Scientist: What surface does this nanobody cover on the putative HNH nuclease YajD from Bacillus?

The target is: MENEQLIQLIKEDKLMKFYKSKEWRALRLKAIERAKHECEHCKQEGKVTTRDTLDKRGRKTKMDVNHIKPVKTHPHLALDLDNLEYLCVRCHNIADGKDKMISSSKPKFFSEERW

The starting binder is: AVQLQASGGGFVQPGGSLRLSCAASGFKIRRGLTGWFRQAPGKEREFVSAISNIFGETYYADSVKGRFTISRDNSKNTVYLQMNSLRAEDTATYYCARWIHSYRHLGDFSKSNLVWGQGTQVTVSS

The two are predicted to dock like this:
Amino acid sequence: MENEQLIQLIKEDKLMKFYKSKEWRALRLKAIERAKHECEHCKQEGKVTTRDTLDKRGRKTKMDVNHIKPVKTHPHLALDLDNLEYLCVRCHNIADGKDKMISSSKPKFFSEERW
Amino acid sequence: AVQLQASGGGFVQPGGSLRLSCAASGFKIRRGLTGWFRQAPGKEREFVSAISNIFGETYYADSVKGRFTISRDNSKNTVYLQMNSLRAEDTATYYCARWIHSYRHLGDFSKSNLVWGQGTQVTVSS
Repeated sequence: MENEQLIQLIKEDKLMKFYKSKEWRALRLKAIERAKHECEHCKQEGKVTTRDTLDKRGRKTKMDVNHIKPVKTHPHLALDLDNLEYLCVRCHNIADGKDKMISSSKPKFFSEERW
Repeated sequence: AVQLQASGGGFVQPGGSLRLSCAASGFKIRRGLTGWFRQAPGKEREFVSAISNIFGETYYADSVKGRFTISRDNSKNTVYLQMNSLRAEDTATYYCARWIHSYRHLGDFSKSNLVWGQGTQVTVSS
């Protein structure tokens, strides 16, 4: 997907079309393989978390691939593998919720960044 | 395993300069937020400077702005802290650290969000 096409999708509030694209789906898989199917933040804490890891209710852990810099503000990084990380939902929420500088907090991105 | 090796500390006169290095292994510094903290005897460890992964965005504590410069060399997987116009109050053990979360900006990080390297001593004395 060309950068101009992505900018137009952002302008039209149609980013779901980007997330359904072949380019994104292929890159998302590369990010998961690079992470060896483990949450990258848990791994740095010395813990193994995968989609098969059970939470305290016995349910499988939800995992997603996240953009470090958001697509809406950094469309030129939308397909940059180094701008992606594979995280469990807990670590994703921590990363998004650590907007605690003196400046105002920013809301989490929902439809584009939720996985 | 993620490892951070800090080096370049030493003794220097006030007004002098030192350059600290932090060599990383087990992760690419481009993908993370890497920085420096310092701890003087009897004081808590305090933030000095950080560099963000993708854009190379730099952050400084007010006490070091204009005197210290953080930089990176992705080919050497290394972060540098150039310290100029050093003062006695800069005397501390300096620690290289990596945030284990890819924060969009600096915030209040818990200790579980940081991976620490070995410290290097900087002493500024006449």

Colleague: A patch of helices, loops and a little strand, mixing charged and hydrophobic side chains. Every structure and outcome here is a prediction, not a measurement. Numbering is sequential along each chain and follows no antibody scheme. Each mutant is compared with the best design so far, the reference.

Scientist: What do Phe55 to Leu in CDR2 and His101 to Gly in CDR3 together do to the binder's affinity?

Colleague: They raise predicted affinity greatly, making this mutant the reference. The start has no reliable pose. Now Leu55 rests against the target's Lys69 and His74, and the Gly101 backbone hydrogen-bonds to target Gln44. Smaller residues may fit more easily, but neither mutation can be credited alone.

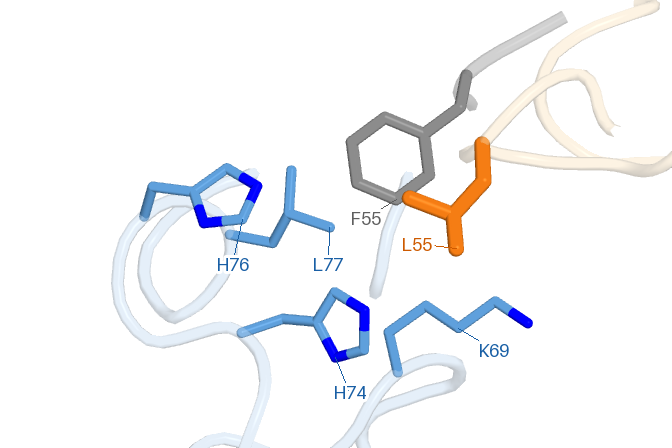
Phe55 to Leu, with the old side chain gray, the new one orange, and target residues including Lys69 and His74 blue. Here and below, any dashes link polar atoms that lie close in one sampled model; some don't hold up in repeat predictions, and the text doesn't count them.

Scientist: How does Ile54 to Pro in CDR2 affect recognition of the target?

Colleague: Predicted recognition suffers badly. Ile54 nestles among the target's Ile68, Lys69, Leu77, Asp82 and Asn83, whereas the mutant cannot be placed with confidence. Proline probably removes that packing and constrains the loop.

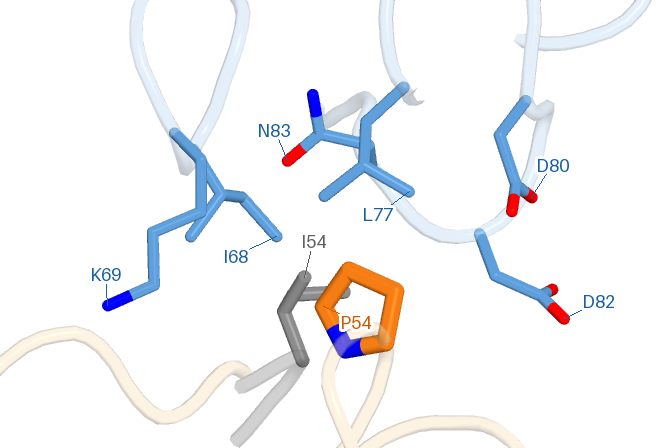
Ile54 to Pro, with target Ile68, Lys69, Leu77, Asp82 and Asn83.

Scientist: In which direction does Arg31 to Asn in CDR1 push binding?

Colleague: Far downward, in the prediction. Although close to the target's like-charged Arg34, Arg31 forms a salt bridge with target Glu40 and hydrogen-bonds to the target backbone at Asp82 and Leu84. Short, neutral asparagine presumably cannot replace this network, and no convincing pose emerges.

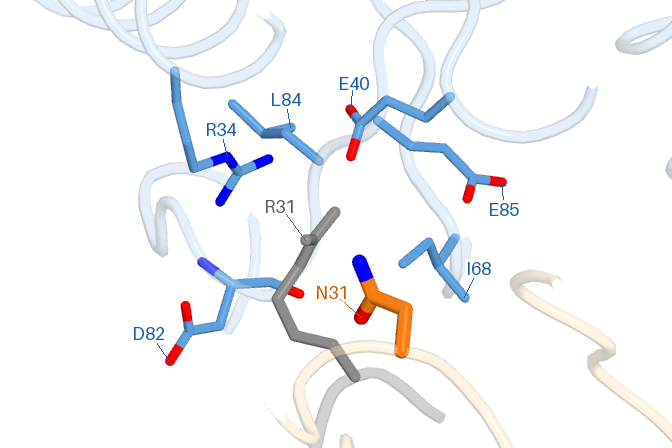
Arg31 to Asn, with target Arg34, Glu40, Asp82 and Leu84.

Scientist: What does Gly32 to Ser in CDR1 do to affinity?

Colleague: It raises predicted affinity, so Ser32 joins the reference. Neither residue keeps in contact with the target, so contacts don't explain the gain. Serine is less flexible and might steady the loop.

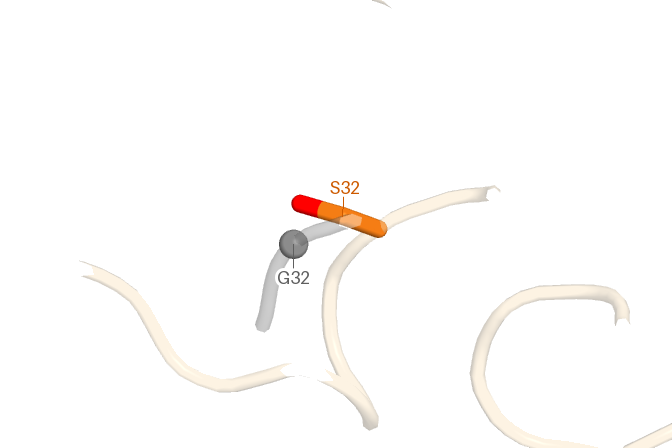
Gly32 to Ser, with no target residue close enough to draw.

Scientist: Could you help me understand the effect of Leu55 to Thr on recognition?

Colleague: Modelled recognition suffers greatly. Leu55 lies against the target's Lys69 and His74, but with threonine there is no dependable pose. This spot seems to suit leucine's nonpolar reach better than a short, polar side chain.

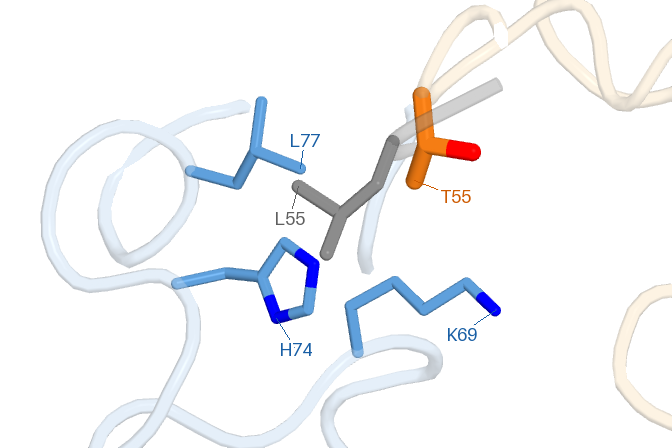
Leu55 to Thr, with target Lys69, His74 and Leu77.

Scientist: Which way do Ser52 to Trp in CDR2 and Leu106 to Val in CDR3 push binding?

Colleague: Predicted binding goes sharply downward. Position 52 has no lasting target contact either way, while position 106 trades a light touch on target Ile102 for packing against target Pro107 and Phe109. The binder shifts, gaining framework contacts but losing those of Ile54 with target Ile68, and of Ile100 and Gly101 with target Gln44. Tryptophan's bulk may be responsible, though the two mutations aren't separated.

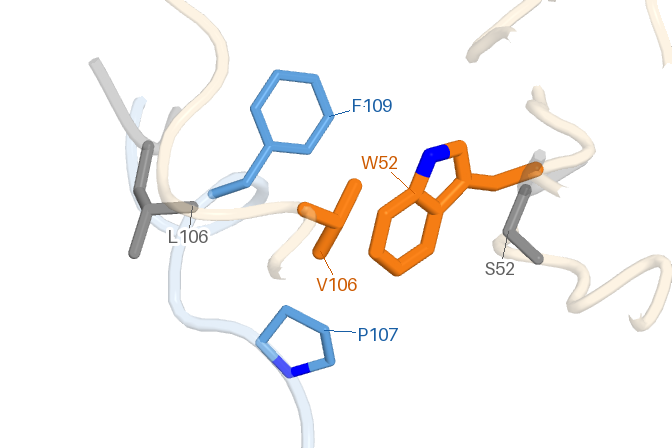
Ser52 to Trp and Leu106 to Val, with target Pro107 and Phe109 and the old binder laid onto the new pose.

Scientist: What do Gly101 to Leu and Ser102 to Tyr in CDR3 do to affinity?

Colleague: They lower predicted affinity. Gly101's backbone hydrogen bond to target Gln44 gives way to a glancing contact. Ser102 hydrogen-bonds to the target's His41 and Cys91 backbone and sits against its Ile94 and Ala95, while Tyr102 only leans on His41, in a shifted pose. This stretch may be too tight for larger residues, though either mutation could be responsible.

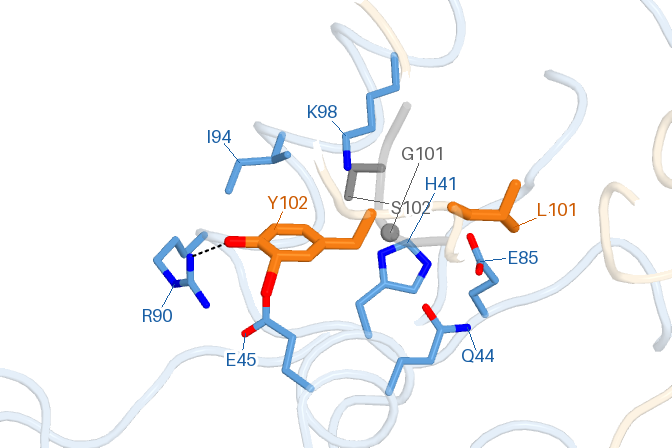
Gly101 to Leu and Ser102 to Tyr, with target His41, Gln44 and Ile94.

Scientist: How does recognition respond to Lys28 to Pro in CDR1?

Colleague: It is predicted to suffer severely. Lys28 forms a salt bridge with target Asp82, and proline offers no stable contact. The binder moves, and Arg31 loses its hydrogen bond to that aspartate's backbone. Both lost charge and altered loop shape could matter.

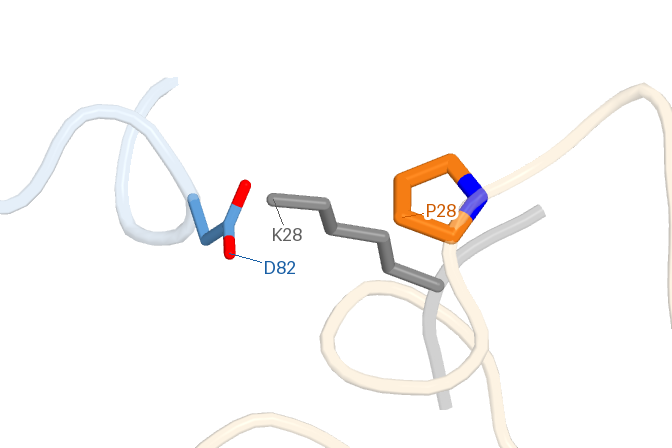
Lys28 to Pro, with target Asp82.

Scientist: In which direction does Asp108 to Met in CDR3 push binding?

Colleague: Upward, as computed, and the reference takes on Met108. Aspartate has no consistent partner, whereas methionine grazes the target's Lys98 and Phe110. A nonpolar side chain may suit these surroundings, but such light contacts explain little.

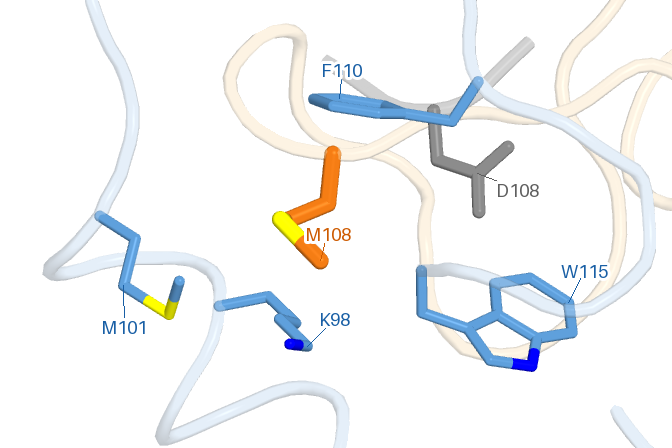
Asp108 to Met, with target Lys98, Met101, Phe110 and Trp115 and the old binder laid onto the new pose.

Scientist: What do Arg98 to Trp and Tyr103 to Leu in CDR3 do to affinity?

Colleague: They lower expected affinity greatly. Arg98 brushes target Gln44, and Tyr103 lies against target Ile94 and Lys98, but neither replacement holds a contact. The pose changes, and Ser102 loses its hydrogen bonds to the target. This pair alone can't show which mutation matters.

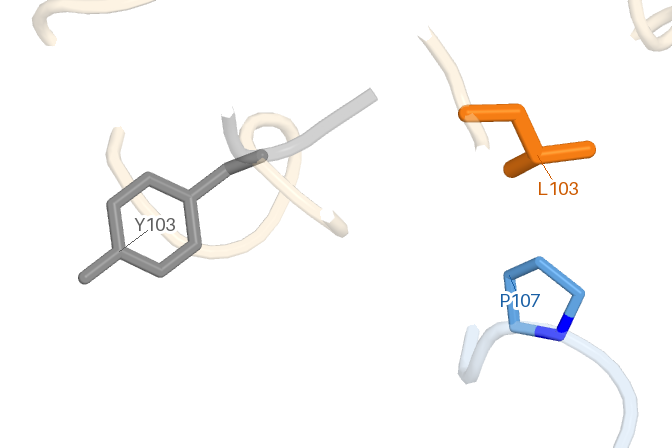
Tyr103 to Leu, with target Pro107 and the old binder laid onto the new pose.

Scientist: What is the effect of Asn53 to Leu in CDR2 on recognition?

Colleague: Predicted recognition improves, and this becomes the reference. Asparagine only skims the target's Ile68 and Lys69, while leucine settles against Ile68. Pairing two hydrophobic side chains plausibly explains the gain.

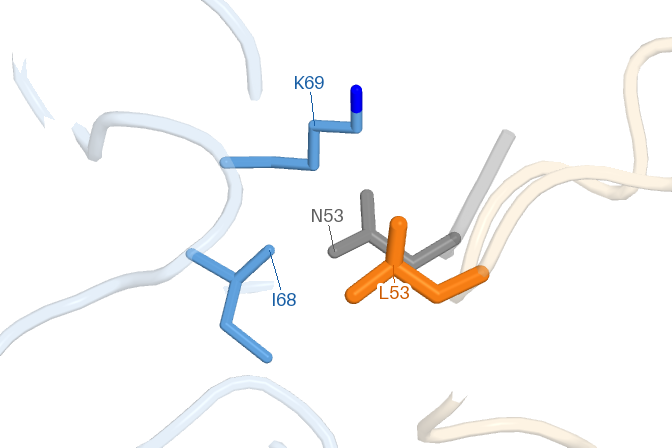
Asn53 to Leu, with target Ile68 and Lys69.

Scientist: Which way does Tyr103 to Leu push binding by itself?

Colleague: Steeply downward, in the model. Tyrosine rests on target Ile94, but leucine meets target Ile68 instead. Despite new framework contacts, Ser102 again loses its hydrogen bonds, and Leu55 leaves target His74. The aromatic ring may help position CDR3, and its loss could account for the earlier pair's result.

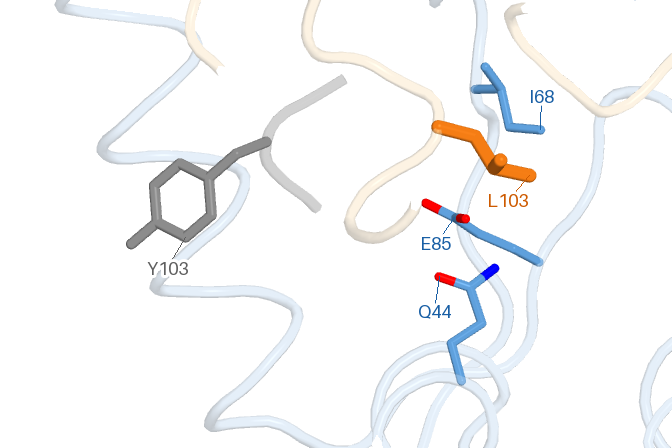
Tyr103 to Leu, with target Gln44, Ile68 and Glu85 and the old binder laid onto the new pose.

Scientist: What does Arg31 to Lys do to affinity?

Colleague: It lowers predicted affinity greatly. Lysine keeps the salt bridge to target Glu40 and the hydrogen bond to target Leu84, but loses the bond to the backbone of target Asp82, which also loses contact with binder Ile54. Charge alone seems insufficient: arginine's broad, forked tip can reach more partners.

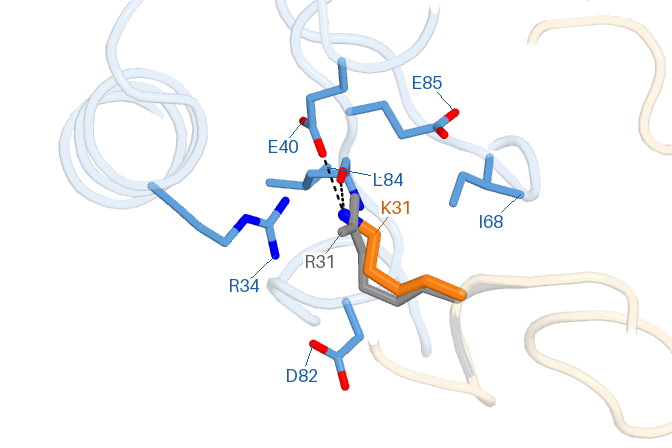
Arg31 to Lys, with target Arg34, Glu40, Asp82 and Leu84.

Scientist: How does Gly107 to Glu in CDR3 affect recognition?

Colleague: Predicted recognition looks essentially the same, so the reference keeps glycine. Faint contacts with the target's Pro107 and Lys108 give way to packing against its Ile102. Binder Ser102 swaps its usual hydrogen bonds for one to target Lys98. Gains and losses may cancel.

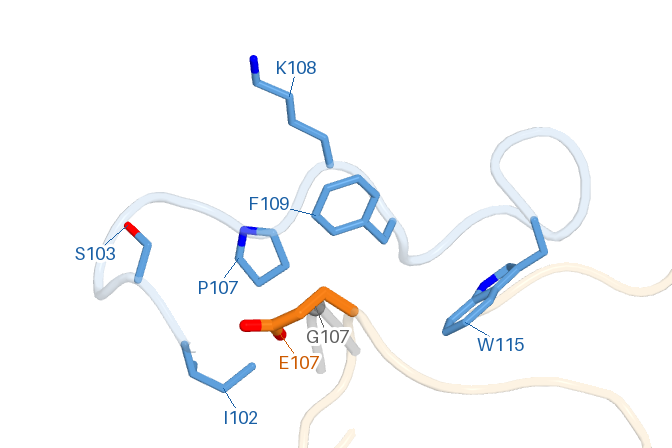
Gly107 to Glu, with target Ile102, Pro107, Lys108 and Phe109.

Scientist: In which direction does Gly101 to Tyr push binding?

Colleague: Computed binding goes far downward. Tyrosine keeps the backbone bond to target Gln44, adds packing against target His41 and Glu45, and hydrogen-bonds to the latter. Yet the binder shifts, and Ser102 trades the target's His41, Cys91 and Ile94 for Glu85. As the mutant carrying Leu101 also suggests, bulk here probably displaces the loop.

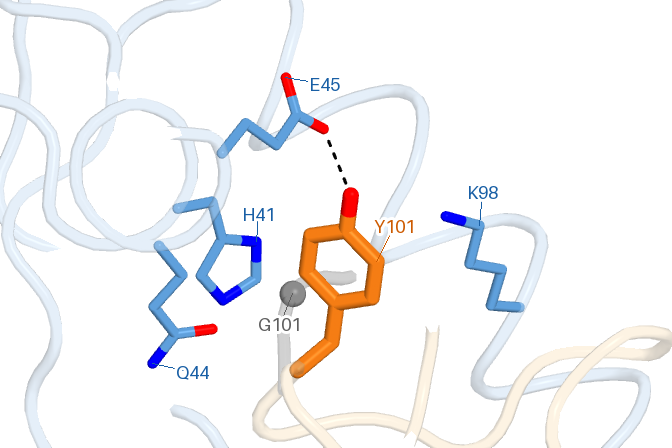
Gly101 to Tyr, with target His41, Gln44, Glu45 and Lys98.

Scientist: What does Leu106 to Ile do to affinity?

Colleague: Nothing meaningful; predicted affinity holds steady, and leucine stays. In this reference, Leu106 lies against the target's Pro107 and Phe109, while isoleucine makes no persistent contact. That packing apparently contributes little.

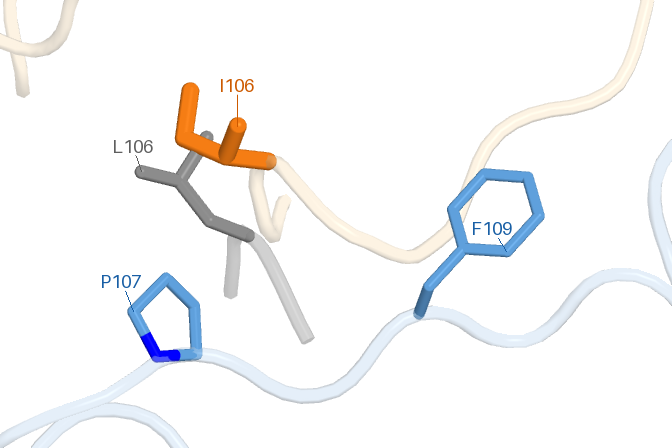
Leu106 to Ile, with target Pro107 and Phe109.

Scientist: Which design ranks highest overall?

Colleague: The one carrying Ser32, Leu53, Leu55, Gly101 and Met108. It is predicted to bind far better than the start, with a confidently modelled interface.

Its sequence is: AVQLQASGGGFVQPGGSLRLSCAASGFKIRRSLTGWFRQAPGKEREFVSAISLILGETYYADSVKGRFTISRDNSKNTVYLQMNSLRAEDTATYYCARWIGSYRHLGMFSKSNLVWGQGTQVTVSS

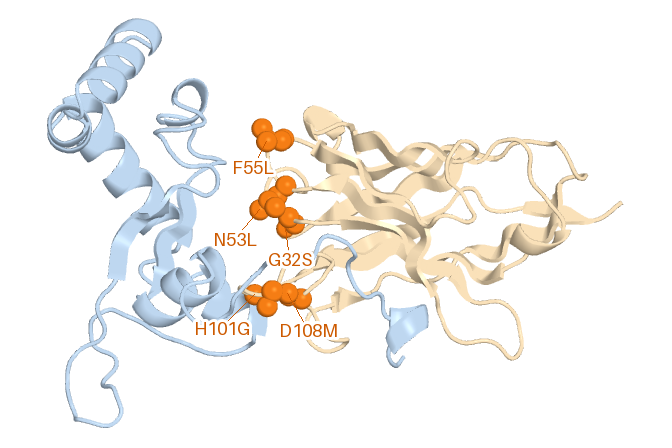
The whole final complex, with the target pale blue, the binder pale orange, and side chains that differ from the start as orange spheres.

Scientist: So what does this target want from a binder?

Colleague: The predictions favor positive CDR1 side chains facing the target's acidic Glu40, Asp80 and Asp82: Lys28, Arg30 and specifically arginine at 31. In CDR2, they favor aliphatic Leu53, Ile54 and Leu55 over the target's Ile68, Lys69 and His74. In CDR3, they favor small Gly101 and Ser102 hydrogen-bonding to the target's Gln44, His41 and Cys91, aromatic Tyr103 against target Ile94, and nonpolar Met108 against target Met101.

Binder positions 106 and 107 appear more forgiving. The predictions argue against proline at 28 or 54, a short polar residue at 31 or 55, leucine at 103, and bulk at 101, even when it adds contacts.